Review of a minibinder against a SUKH-3 domain protein

The target is a SUKH-3 domain containing protein from Actinomycetes.

Target sequence: MAEAGPWKRAAEALKKRKKTEEAETRFTTEVERVLRLSGWSPGRRTDIAVWKEQLSGFSWHPAAERFLTEFGGVSVDVSGPGVDVAREPFTIDPELAVGEEEAFEELSERFGRRFFPLGEIGQGEFFLALDEDGVLYLLAAWAFRLGPVEQGLENLVTGVKAVKLSLPE

Starting binder: MDLERALELAAMFKKPRRFFAALLAIWREAGRENDPEELREALREAVAEKGLDPDEFDDFLERAIR

Backbone model:
Amino acid sequence: MAEAGPWKRAAEALKKRKKTEEAETRFTTEVERVLRLSGWSPGRRTDIAVWKEQLSGFSWHPAAERFLTEFGGVSVDVSGPGVDVAREPFTIDPELAVGEEEAFEELSERFGRRFFPLGEIGQGEFFLALDEDGVLYLLAAWAFRLGPVEQGLENLVTGVKAVKLSLPE
Amino acid sequence: MDLERALELAAMFKKPRRFFAALLAIWREAGRENDPEELREALREAVAEKGLDPDEFDDFLERAIR
């Protein structure tokens, strides 16, 4: 195999720059700053084996596994006025839902989604949850949609109001 | 708002703290359309029916809405 020529090295440099730019556009600058201060960085991976055992009574799905592998254990400490609502601290720790399997099953049945617990926001006022399509929600007596992972995290960090779901009956 | 359905869901939460948090969410969501005194009494009844102390819920609510 011939060694790389000047144009191959230039092409590789452009590819590396493009990949870096794509990572930087995943989140807005402010949200990325907050997430990095909270212990997240691109490519983060964490072991979820203990949670797989603790949360065996919940309906695991691949989206939840991927999310928790990347964001599990992150705690975001924000406060003050947000875009629509006050920004609230939140924690990605699905252990916080242990014991509430029946409530999550009922919520999942009523709203037609496979809600998996991710943690909590507002010092427990809401559970954070993820459905099988990778969409984030706030759960309590109602379900409120935040959006797909990137948009949902943007909305949480900046205080954009989630959308109340209608019950499907 | 379907208050009855929301109370049914809230009652599914096993831990008192989570039940109280679910009731707080109902308070904030339904309070826009209901008389505050009547809503509080309905929530206090739900607390009593679950075998918990309505006065503890009052304290929880006051701290949360300061």
């Amino acid at each position: 195999m011939a060694e790389a020529g000047p144009w191959k090295r230039a092409a590789e440099a452009l590819k590396k720059r493009k990949k870096t730019e794509e990572a930087e556009t995943r989140f807005t600058t402010e949200v990325e700053r907050v997430l990095r201060l909270s212990g997240w960085s691109p490519g983060r991976r964490t072991d979820i084996a203990v949670w797989k055992e603790q949360l065996s009574g919940f309906s695991w799905h691949p989206a939840a596994e991927r999310f928790l592998t990347e964001f599990g254990g992150v705690s975001v400490d924000v406060s003050g006025p947000g875009v629509d609502v006050a920004r609230e601290p939140f924690t990605i720790d699905p252990e916080l839902a242990v014991g509430e399997e029946e409530a999550f099953e009922e919520l999942s049945e009523r709203f037609g989604r496979r809600f998996f617990p991710l943690g909590e926001i507002g010092q427990g006022e809401f559970f954070l949850a993820l459905d099988e399509d990778g969409v984030l929600y706030l759960l309590a007596a109602w379900a409120f949609r935040l959006g797909p992972v990137e948009q949902g995290l943007e909305n949480l960090v900046t205080g954009v109001k989630a959308v109340k779901l209608s019950l499907p009956e | 708002m379907d208050l009855e359905r929301a109370l049914e869901l809230a009652a599914m939460f096993k831990k008192p703290r989570r039940f109280f948090a679910a009731l707080l969410a109902i308070w904030r969501e339904a309070g826009r359309e209901n008389d505050p005194e009547e809503l509080r009494e309905a929530l206090r009844e739900a607390v009593a029916e679950k075998g918990l102390d309505p006065d503890e819920f009052d304290d929880f609510l006051e701290r949360a809405i300061r």

All structures and outcomes here are computed predictions, untested by experiment.

1. The first design makes p.Arg5Glu, p.Arg18Asn and p.Ala21Asn in the binder. Arg5 hydrogen-bonds through its backbone to target Arg110, Arg18 reaches target Leu96, Glu100, Glu120 and Phe127, and Ala21 touches target Glu125. Predicted binding is better than at the start, and this becomes the working design. Glu5 keeps the backbone bond, Asn18 trades a salt bridge with target Glu120 for a hydrogen bond to Glu100, and Asn21 bonds to the backbone of target Gly124. Short amides may suit this polar patch, though no mutation is isolated.

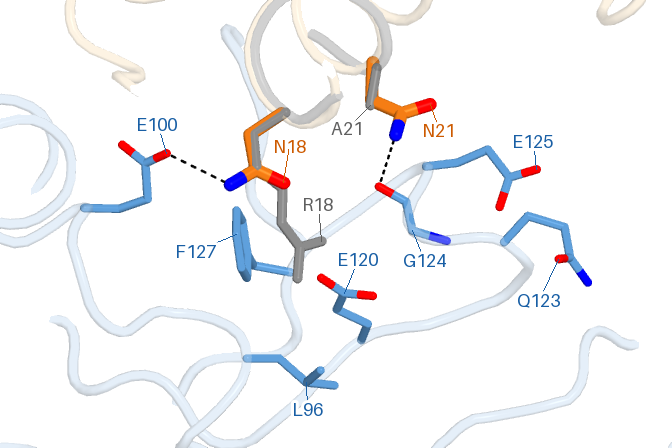
p.Arg18Asn and p.Ala21Asn, with old side chains gray, new ones orange, and target residues including Glu100 and Gly124 blue. In every panel, a dashed line is a polar contact in that particular model; the text counts only contacts that most of the models share.

2. This design combines p.Leu9Arg, p.Asn18Leu and p.Glu29Tyr. Leu9 rests against target Glu106, Leu107, Arg110 and Ala141, Asn18 bonds to target Glu100, and Glu29 pairs with target Lys164. Following these mutations, the target is expected to be bound far worse than by the working design. No reliable complex emerges, so charge repulsion near target Arg110 and loss of the Asn18 bond are only possible causes.

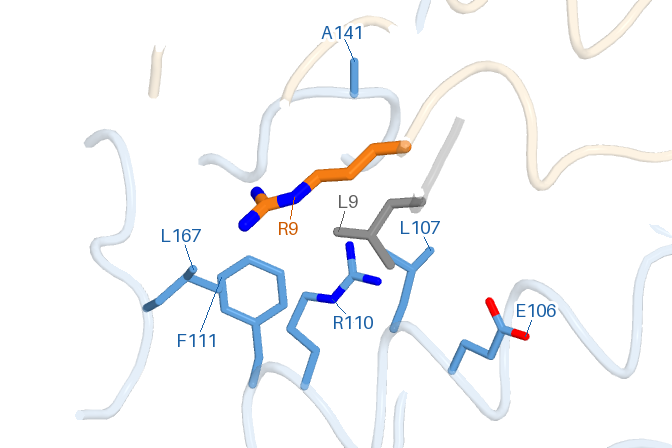
p.Leu9Arg beside target Glu106, Leu107 and Arg110.

3. Next come p.Ala6Tyr, p.Met12Trp and p.Phe13Lys. Ala6 touches target Trp142, Met12 lies along target Glu102, Ala103 and Glu106, and Phe13, in the loop after helix 1, meets target Glu100, Ala103, Phe127 and Ala140. Versus the working design, this one is predicted to bind about equally well, and it is not kept. Tyr6 hydrogen-bonds to target Lys164, Trp12 keeps the same neighbours, and Lys13 bonds to the backbone of target Ala140. New polar bonds may offset the lost phenyl ring.

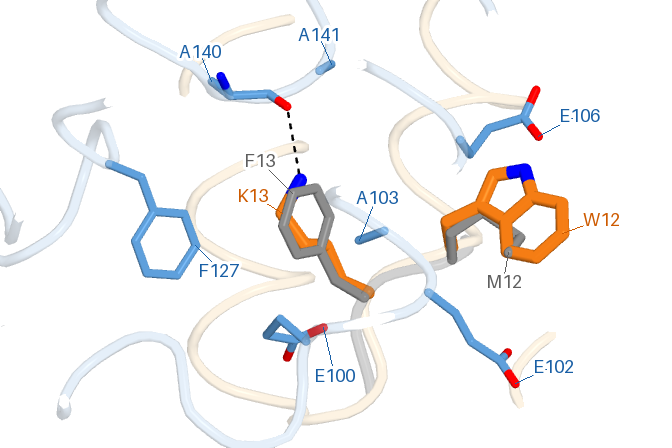
p.Phe13Lys and p.Met12Trp with target Glu102, Phe127 and Ala140.

4. The mutations are p.Leu9Met, p.Phe13Tyr, p.Asn18Asp and p.Ala25Ser. Leu9 contacts target Leu107, Phe13 and Asn18 both meet target Glu100 and Phe127, and Ala25 touches target Phe126. Modelled binding deteriorates sharply against the working design, and the binder cannot be placed reliably. One plausible cause is that Asp18 brings a negative charge to target Glu100 where an amide offered a hydrogen bond.

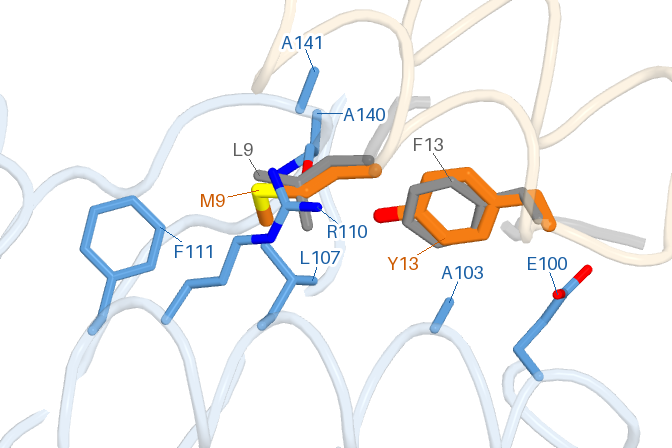
p.Phe13Tyr and p.Leu9Met, overlaid on the earlier pose, near target Glu100, Leu107 and Ala140.

5. This design carries p.Met12Lys, p.Ala25Asn, p.Ile26Val and p.Leu39Val. Met12 lies by target Glu102 and Glu106, Ala25 by target Phe126, and Ile26 by target Ala141, while Leu39 in helix 3 has no lasting target contact. The prediction is improved binding, and this becomes the working design. Lys12 keeps methionine's contacts and adds a salt bridge to target Glu102. Asn25 meets target Ala140 and Phe144 and hydrogen-bonds to the backbone of Ala141 and Trp142. The valines make little or no contact, so the new polar interactions are the likelier source of the gain.

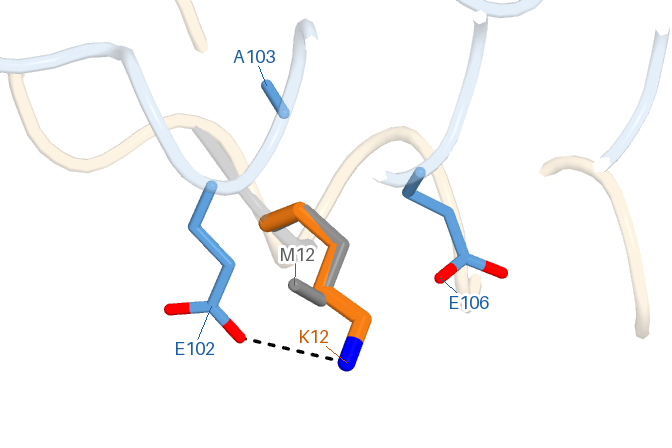
p.Met12Lys with target Glu102, Ala103 and Glu106.

6. Here the changes are p.Lys12Ser, p.Lys14Pro and p.Leu24Glu. Both lysines pair with target Glu102, the Lys14 backbone bonds to target Glu100, and Leu24 touches target Glu125. With the working design as reference, computed binding is worse. Both salt bridges go, as does the backbone bond, consistent with proline lacking an amide hydrogen. Glu24 sits near target Glu125, which loses its bridge to binder Arg28. A poorer charge match probably contributes.

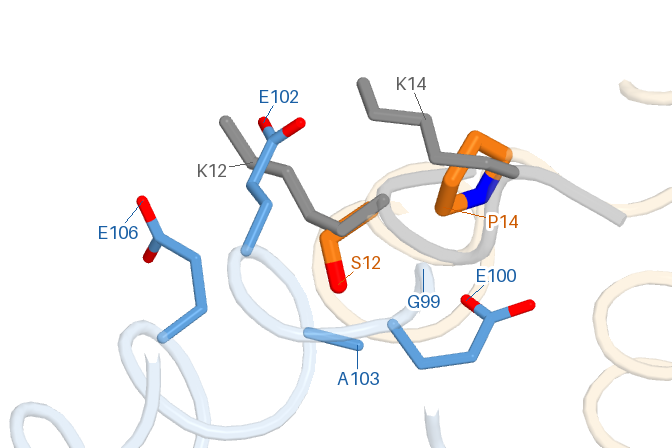
p.Lys12Ser and p.Lys14Pro near target Glu100 and Glu102.

7. This design makes p.Ala6Gly, p.Ala10Asp and p.Arg17Glu. Both alanines graze target Ala141, while Arg17 in helix 2 pairs with target Glu120 and bonds to the Gln123 backbone. After these mutations, the target is predicted to be bound far less well than by the working design. Gly6 and Asp10 remain marginal contacts, and Glu17 disengages. Repulsion from target Glu120 is plausible, although Asp10 may also be costly.

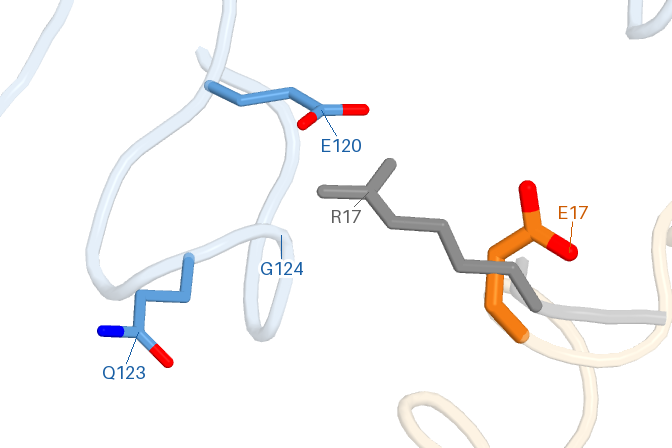
p.Arg17Glu with target Glu120, Gln123 and Gly124.

8. Next are p.Ala10Gly, p.Arg17Trp and p.Glu29Ala. Ala10 brushes target Ala141, and Arg17 and Glu29 form salt bridges with target Glu120 and Lys164 respectively. Versus the working design, which stays, predicted binding is about equal. Trp17 keeps the bond to the target's Gln123 backbone, and Ala29 loses contact. Both bridges seem dispensable, suggesting that design 7 suffers more from its added acids than from losing arginine.

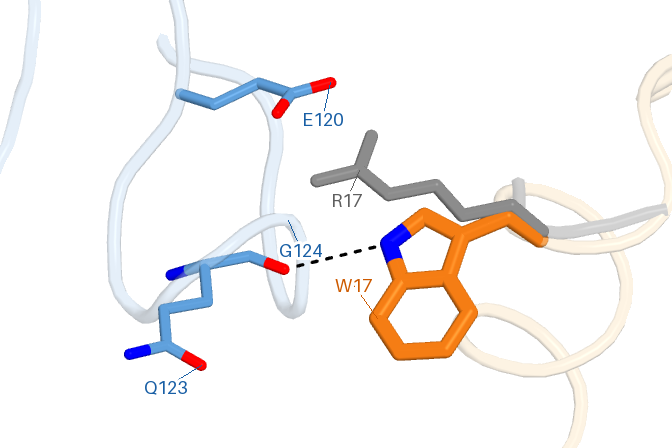
p.Arg17Trp with target Glu120, Gln123 and Gly124.

9. The mutations are p.Leu9Lys, p.Phe13Trp and p.Leu24Phe. Leu9 reaches target Leu107 and Ala141, Phe13 sits against target Phe127 and Ala140, and Leu24 touches target Glu125. Predicted binding falls far below that of the working design. Trp13 gains contacts and Phe24 keeps its neighbour. Lys9 pairs with target Glu106, but leaves Leu107 and Ala141 and lies near Arg110, which loses its bonds to binder Glu5 and Glu8. Disruption around position 9 may outweigh anything tryptophan adds.

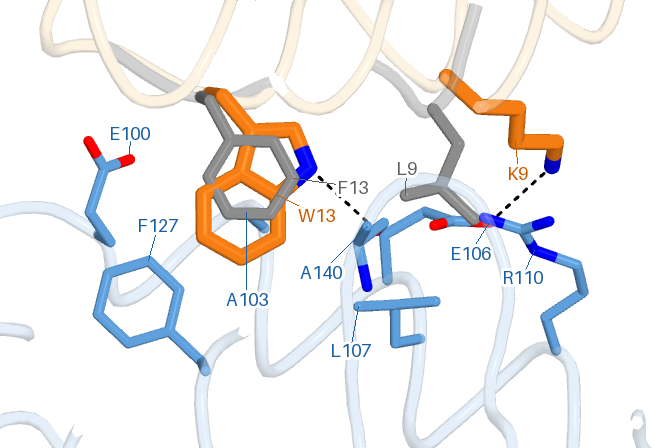
p.Phe13Trp and p.Leu9Lys among target Glu106, Leu107, Arg110 and Phe127.

10. This design combines p.Lys12Ser, p.Lys15Gly, p.Asn18Arg and p.Asn21Asp. Lys12 pairs with target Glu102, Lys15 bonds to target Val98 and Glu100, and the asparagines bond to target Glu100 and Gly124. The prediction is greatly weakened binding relative to the working design. Without a dependable structure, contacts cannot explain the loss.

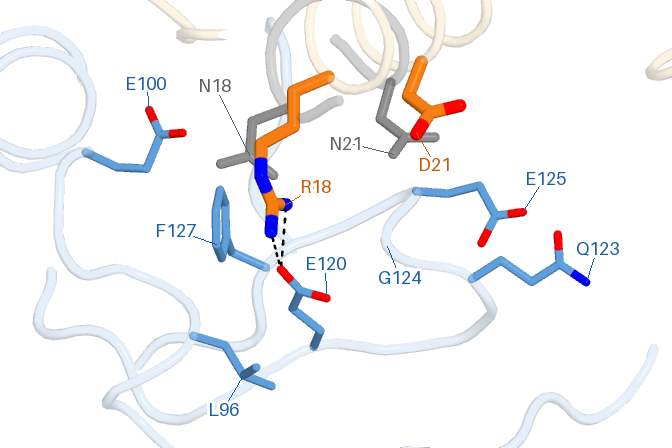
p.Asn18Arg and p.Asn21Asp near target Glu100, Glu120 and Glu125.

11. Here p.Leu9Phe and p.Lys15Arg accompany p.Asn18Arg and p.Asn21Asp. Leu9 contacts target Leu107, Lys15 bonds to target Val98, and the asparagines engage target Glu100 and Gly124. Against the working design, computed binding is far worse. Phe9 and Arg15 preserve the old contacts. Arg18 takes over the bridge to target Glu120 from binder Arg17, while Asp21 loses the Gly124 bond and sits against target Glu125. Losing both amides, as in design 10, is a likely cause, though the bulk of Phe9 could contribute.

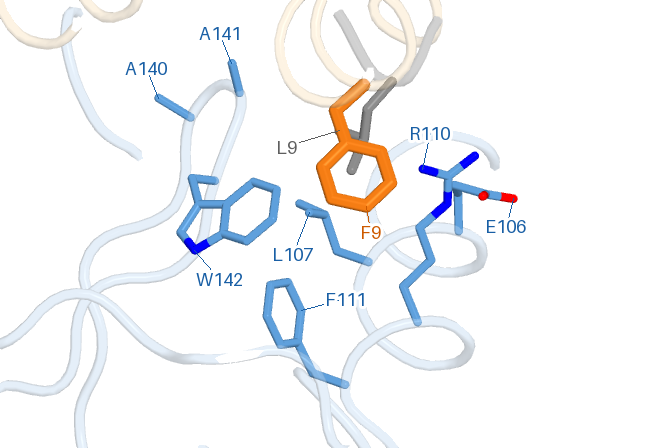
p.Leu9Phe beside target Leu107, Arg110 and Ala141.

12. The changes are p.Glu5Asp, p.Leu9Asp, p.Lys12Glu and p.Lys15His. The old residues contact target Arg110, Leu107, Glu102 and Val98 respectively. Following these mutations, the target is expected to be bound much more weakly than by the working design. No trustworthy pose results, but acids facing target Glu102 and Glu106 would probably be repelled.

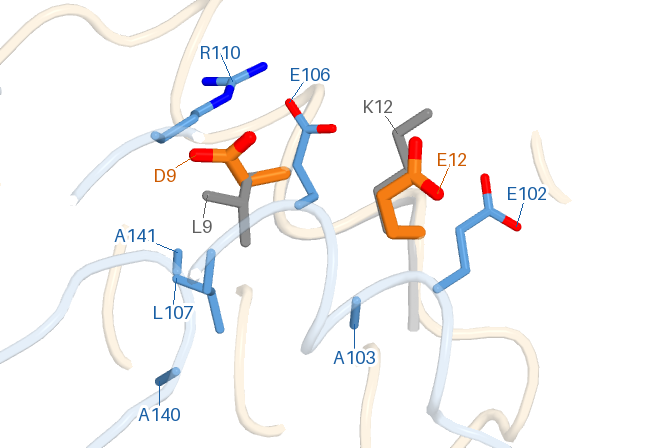
p.Leu9Asp and p.Lys12Glu, overlaid on the earlier pose, with target Glu102, Glu106 and Leu107.

13. This design makes p.Ala6Ile, p.Asn21Lys and p.Ala22Glu. Both alanines lightly touch target Ala141, and Asn21 bonds to target Gly124. Versus the working design, it is predicted to bind far worse. Ile6 stays peripheral, Lys21 bonds to target Gln123 in place of binder Arg17, and Glu22 presses against target Ala140 and Ala141. Despite a new backbone bond there, fitting a charge against these alanines may be costly, as may losing the Gly124 bond.

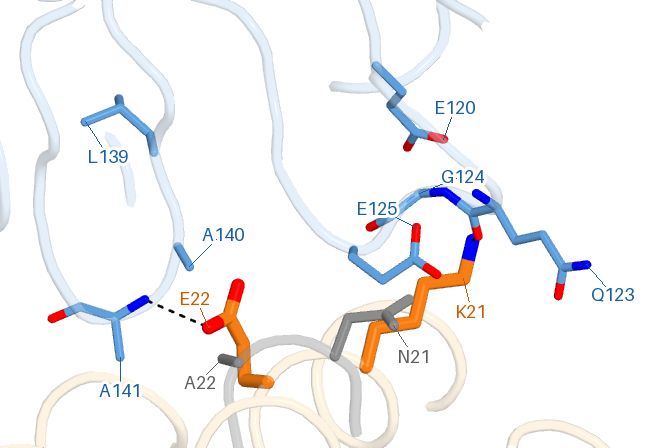
p.Asn21Lys and p.Ala22Glu with target Gln123, Gly124, Ala140 and Ala141.

14. Next come p.Met1Ser, p.Glu37Asp and p.Ile65Leu. Met1 touches target Trp142, while the others, in helices 3 and 4, make no stable target contact. Modelled binding remains comparable, and the working design stands. None of the new residues engages the target, suggesting that the Met1 contact matters little.

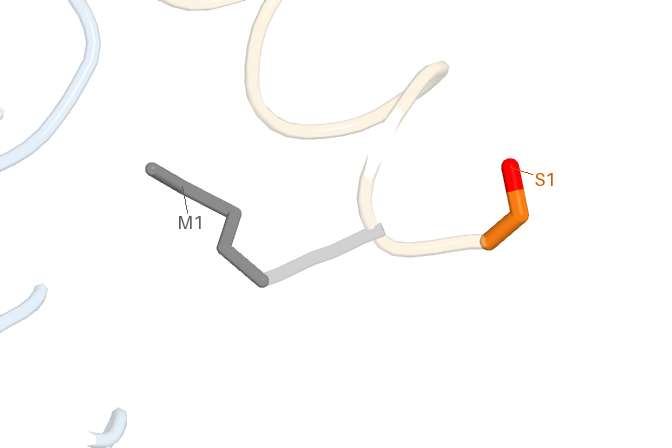
p.Met1Ser, with the old binder overlaid on the new pose and no target residue near enough to draw.

15. The mutations are p.Met1Tyr, p.Glu5Gln and p.Leu9Gln. Met1 touches target Trp142, Glu5 bonds to target Arg110, and Leu9 lies against target Leu107 and Ala141. The prediction is essentially unchanged binding, so the working design is retained. Tyr1 reaches target Lys164 and Gln5 bonds to target Arg110. Gln9 keeps most of leucine's contacts and hydrogen-bonds to target Ala103 and Arg110, which may compensate for its polarity.

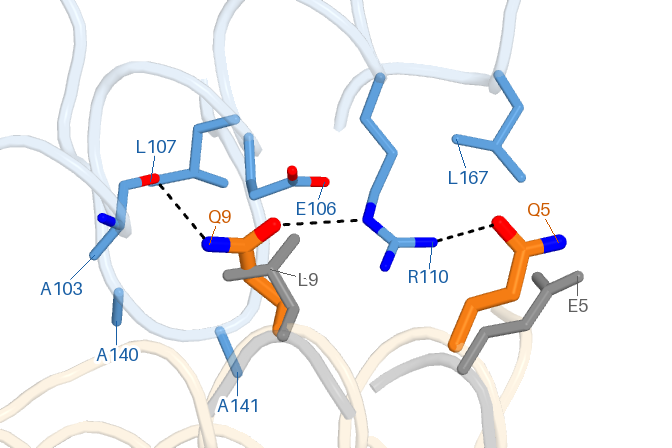
p.Leu9Gln and p.Glu5Gln near target Ala103, Leu107 and Arg110.

16. This design carries p.Met1Pro, p.Leu9Met, p.Asn25Asp and p.Glu41Gln. Met1 touches target Trp142, Leu9 meets target Leu107, Asn25 bonds to target Ala141 and Trp142, and Glu41 has no persistent target partner. Computed binding is about equivalent to the working design, which stays. Pro1 and Gln41 do not engage, while Met9 and Asp25 preserve and extend the old contacts. Methionine's apparent tolerance here points to the other mutations as the trouble in design 4.

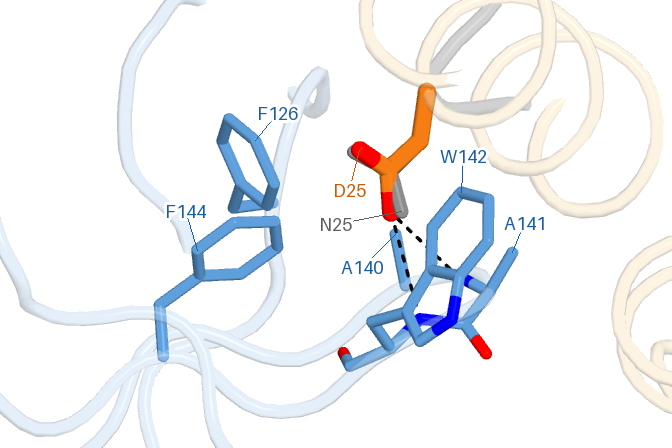
p.Asn25Asp with target Phe126, Ala141, Trp142 and Phe144.

The best overall is design 5, which carries p.Arg5Glu, p.Met12Lys, p.Arg18Asn, p.Ala21Asn, p.Ala25Asn, p.Ile26Val and p.Leu39Val. It is predicted to bind far better than the starting binder, with a confidently modelled interface.

Final sequence: MDLEEALELAAKFKKPRNFFNALLNVWREAGRENDPEEVREALREAVAEKGLDPDEFDDFLERAIR

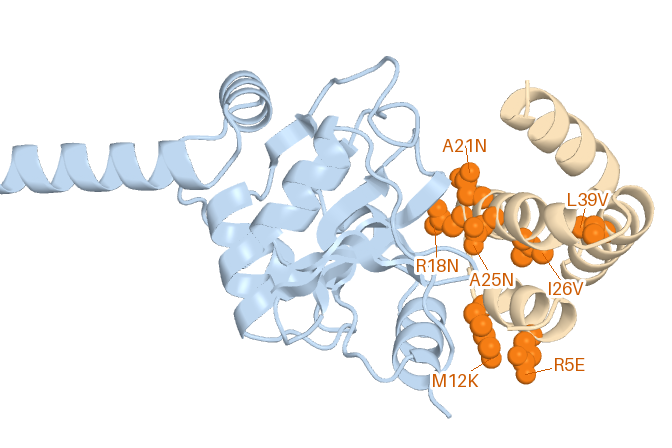
The final complex, with the target pale blue, the binder pale orange and side chains that differ from the start as orange spheres.

The predictions favor a binder that meets this largely acidic site with its first two helices and the loop between them, though the grouped mutations make each preference an inference. Binder position 9 suits an uncharged, medium-sized side chain against target Leu107: leucine, methionine or glutamine. Lysines at 12 and 14 complement target Glu102, while the loop backbone bonds to target Glu100. Position 13 covers target Phe127 with phenylalanine and appears to accept lysine. In helix 2, asparagines at 18 and 21 bond to target Glu100 and Gly124, and asparagine or aspartate at 25 engages the backbone of target Ala141 and Trp142. Arginine or tryptophan serves at 17, and positions 1 and 29 appear permissive.

The predictions argue against charge at binder position 9, proline at 14, replacing Asn18 or Asn21, and acids at 10, 12, 17, 22 or 24. Phenylalanine at 9 and larger aromatics at 13 also warrant caution, since they appear only in designs with much weaker predicted binding.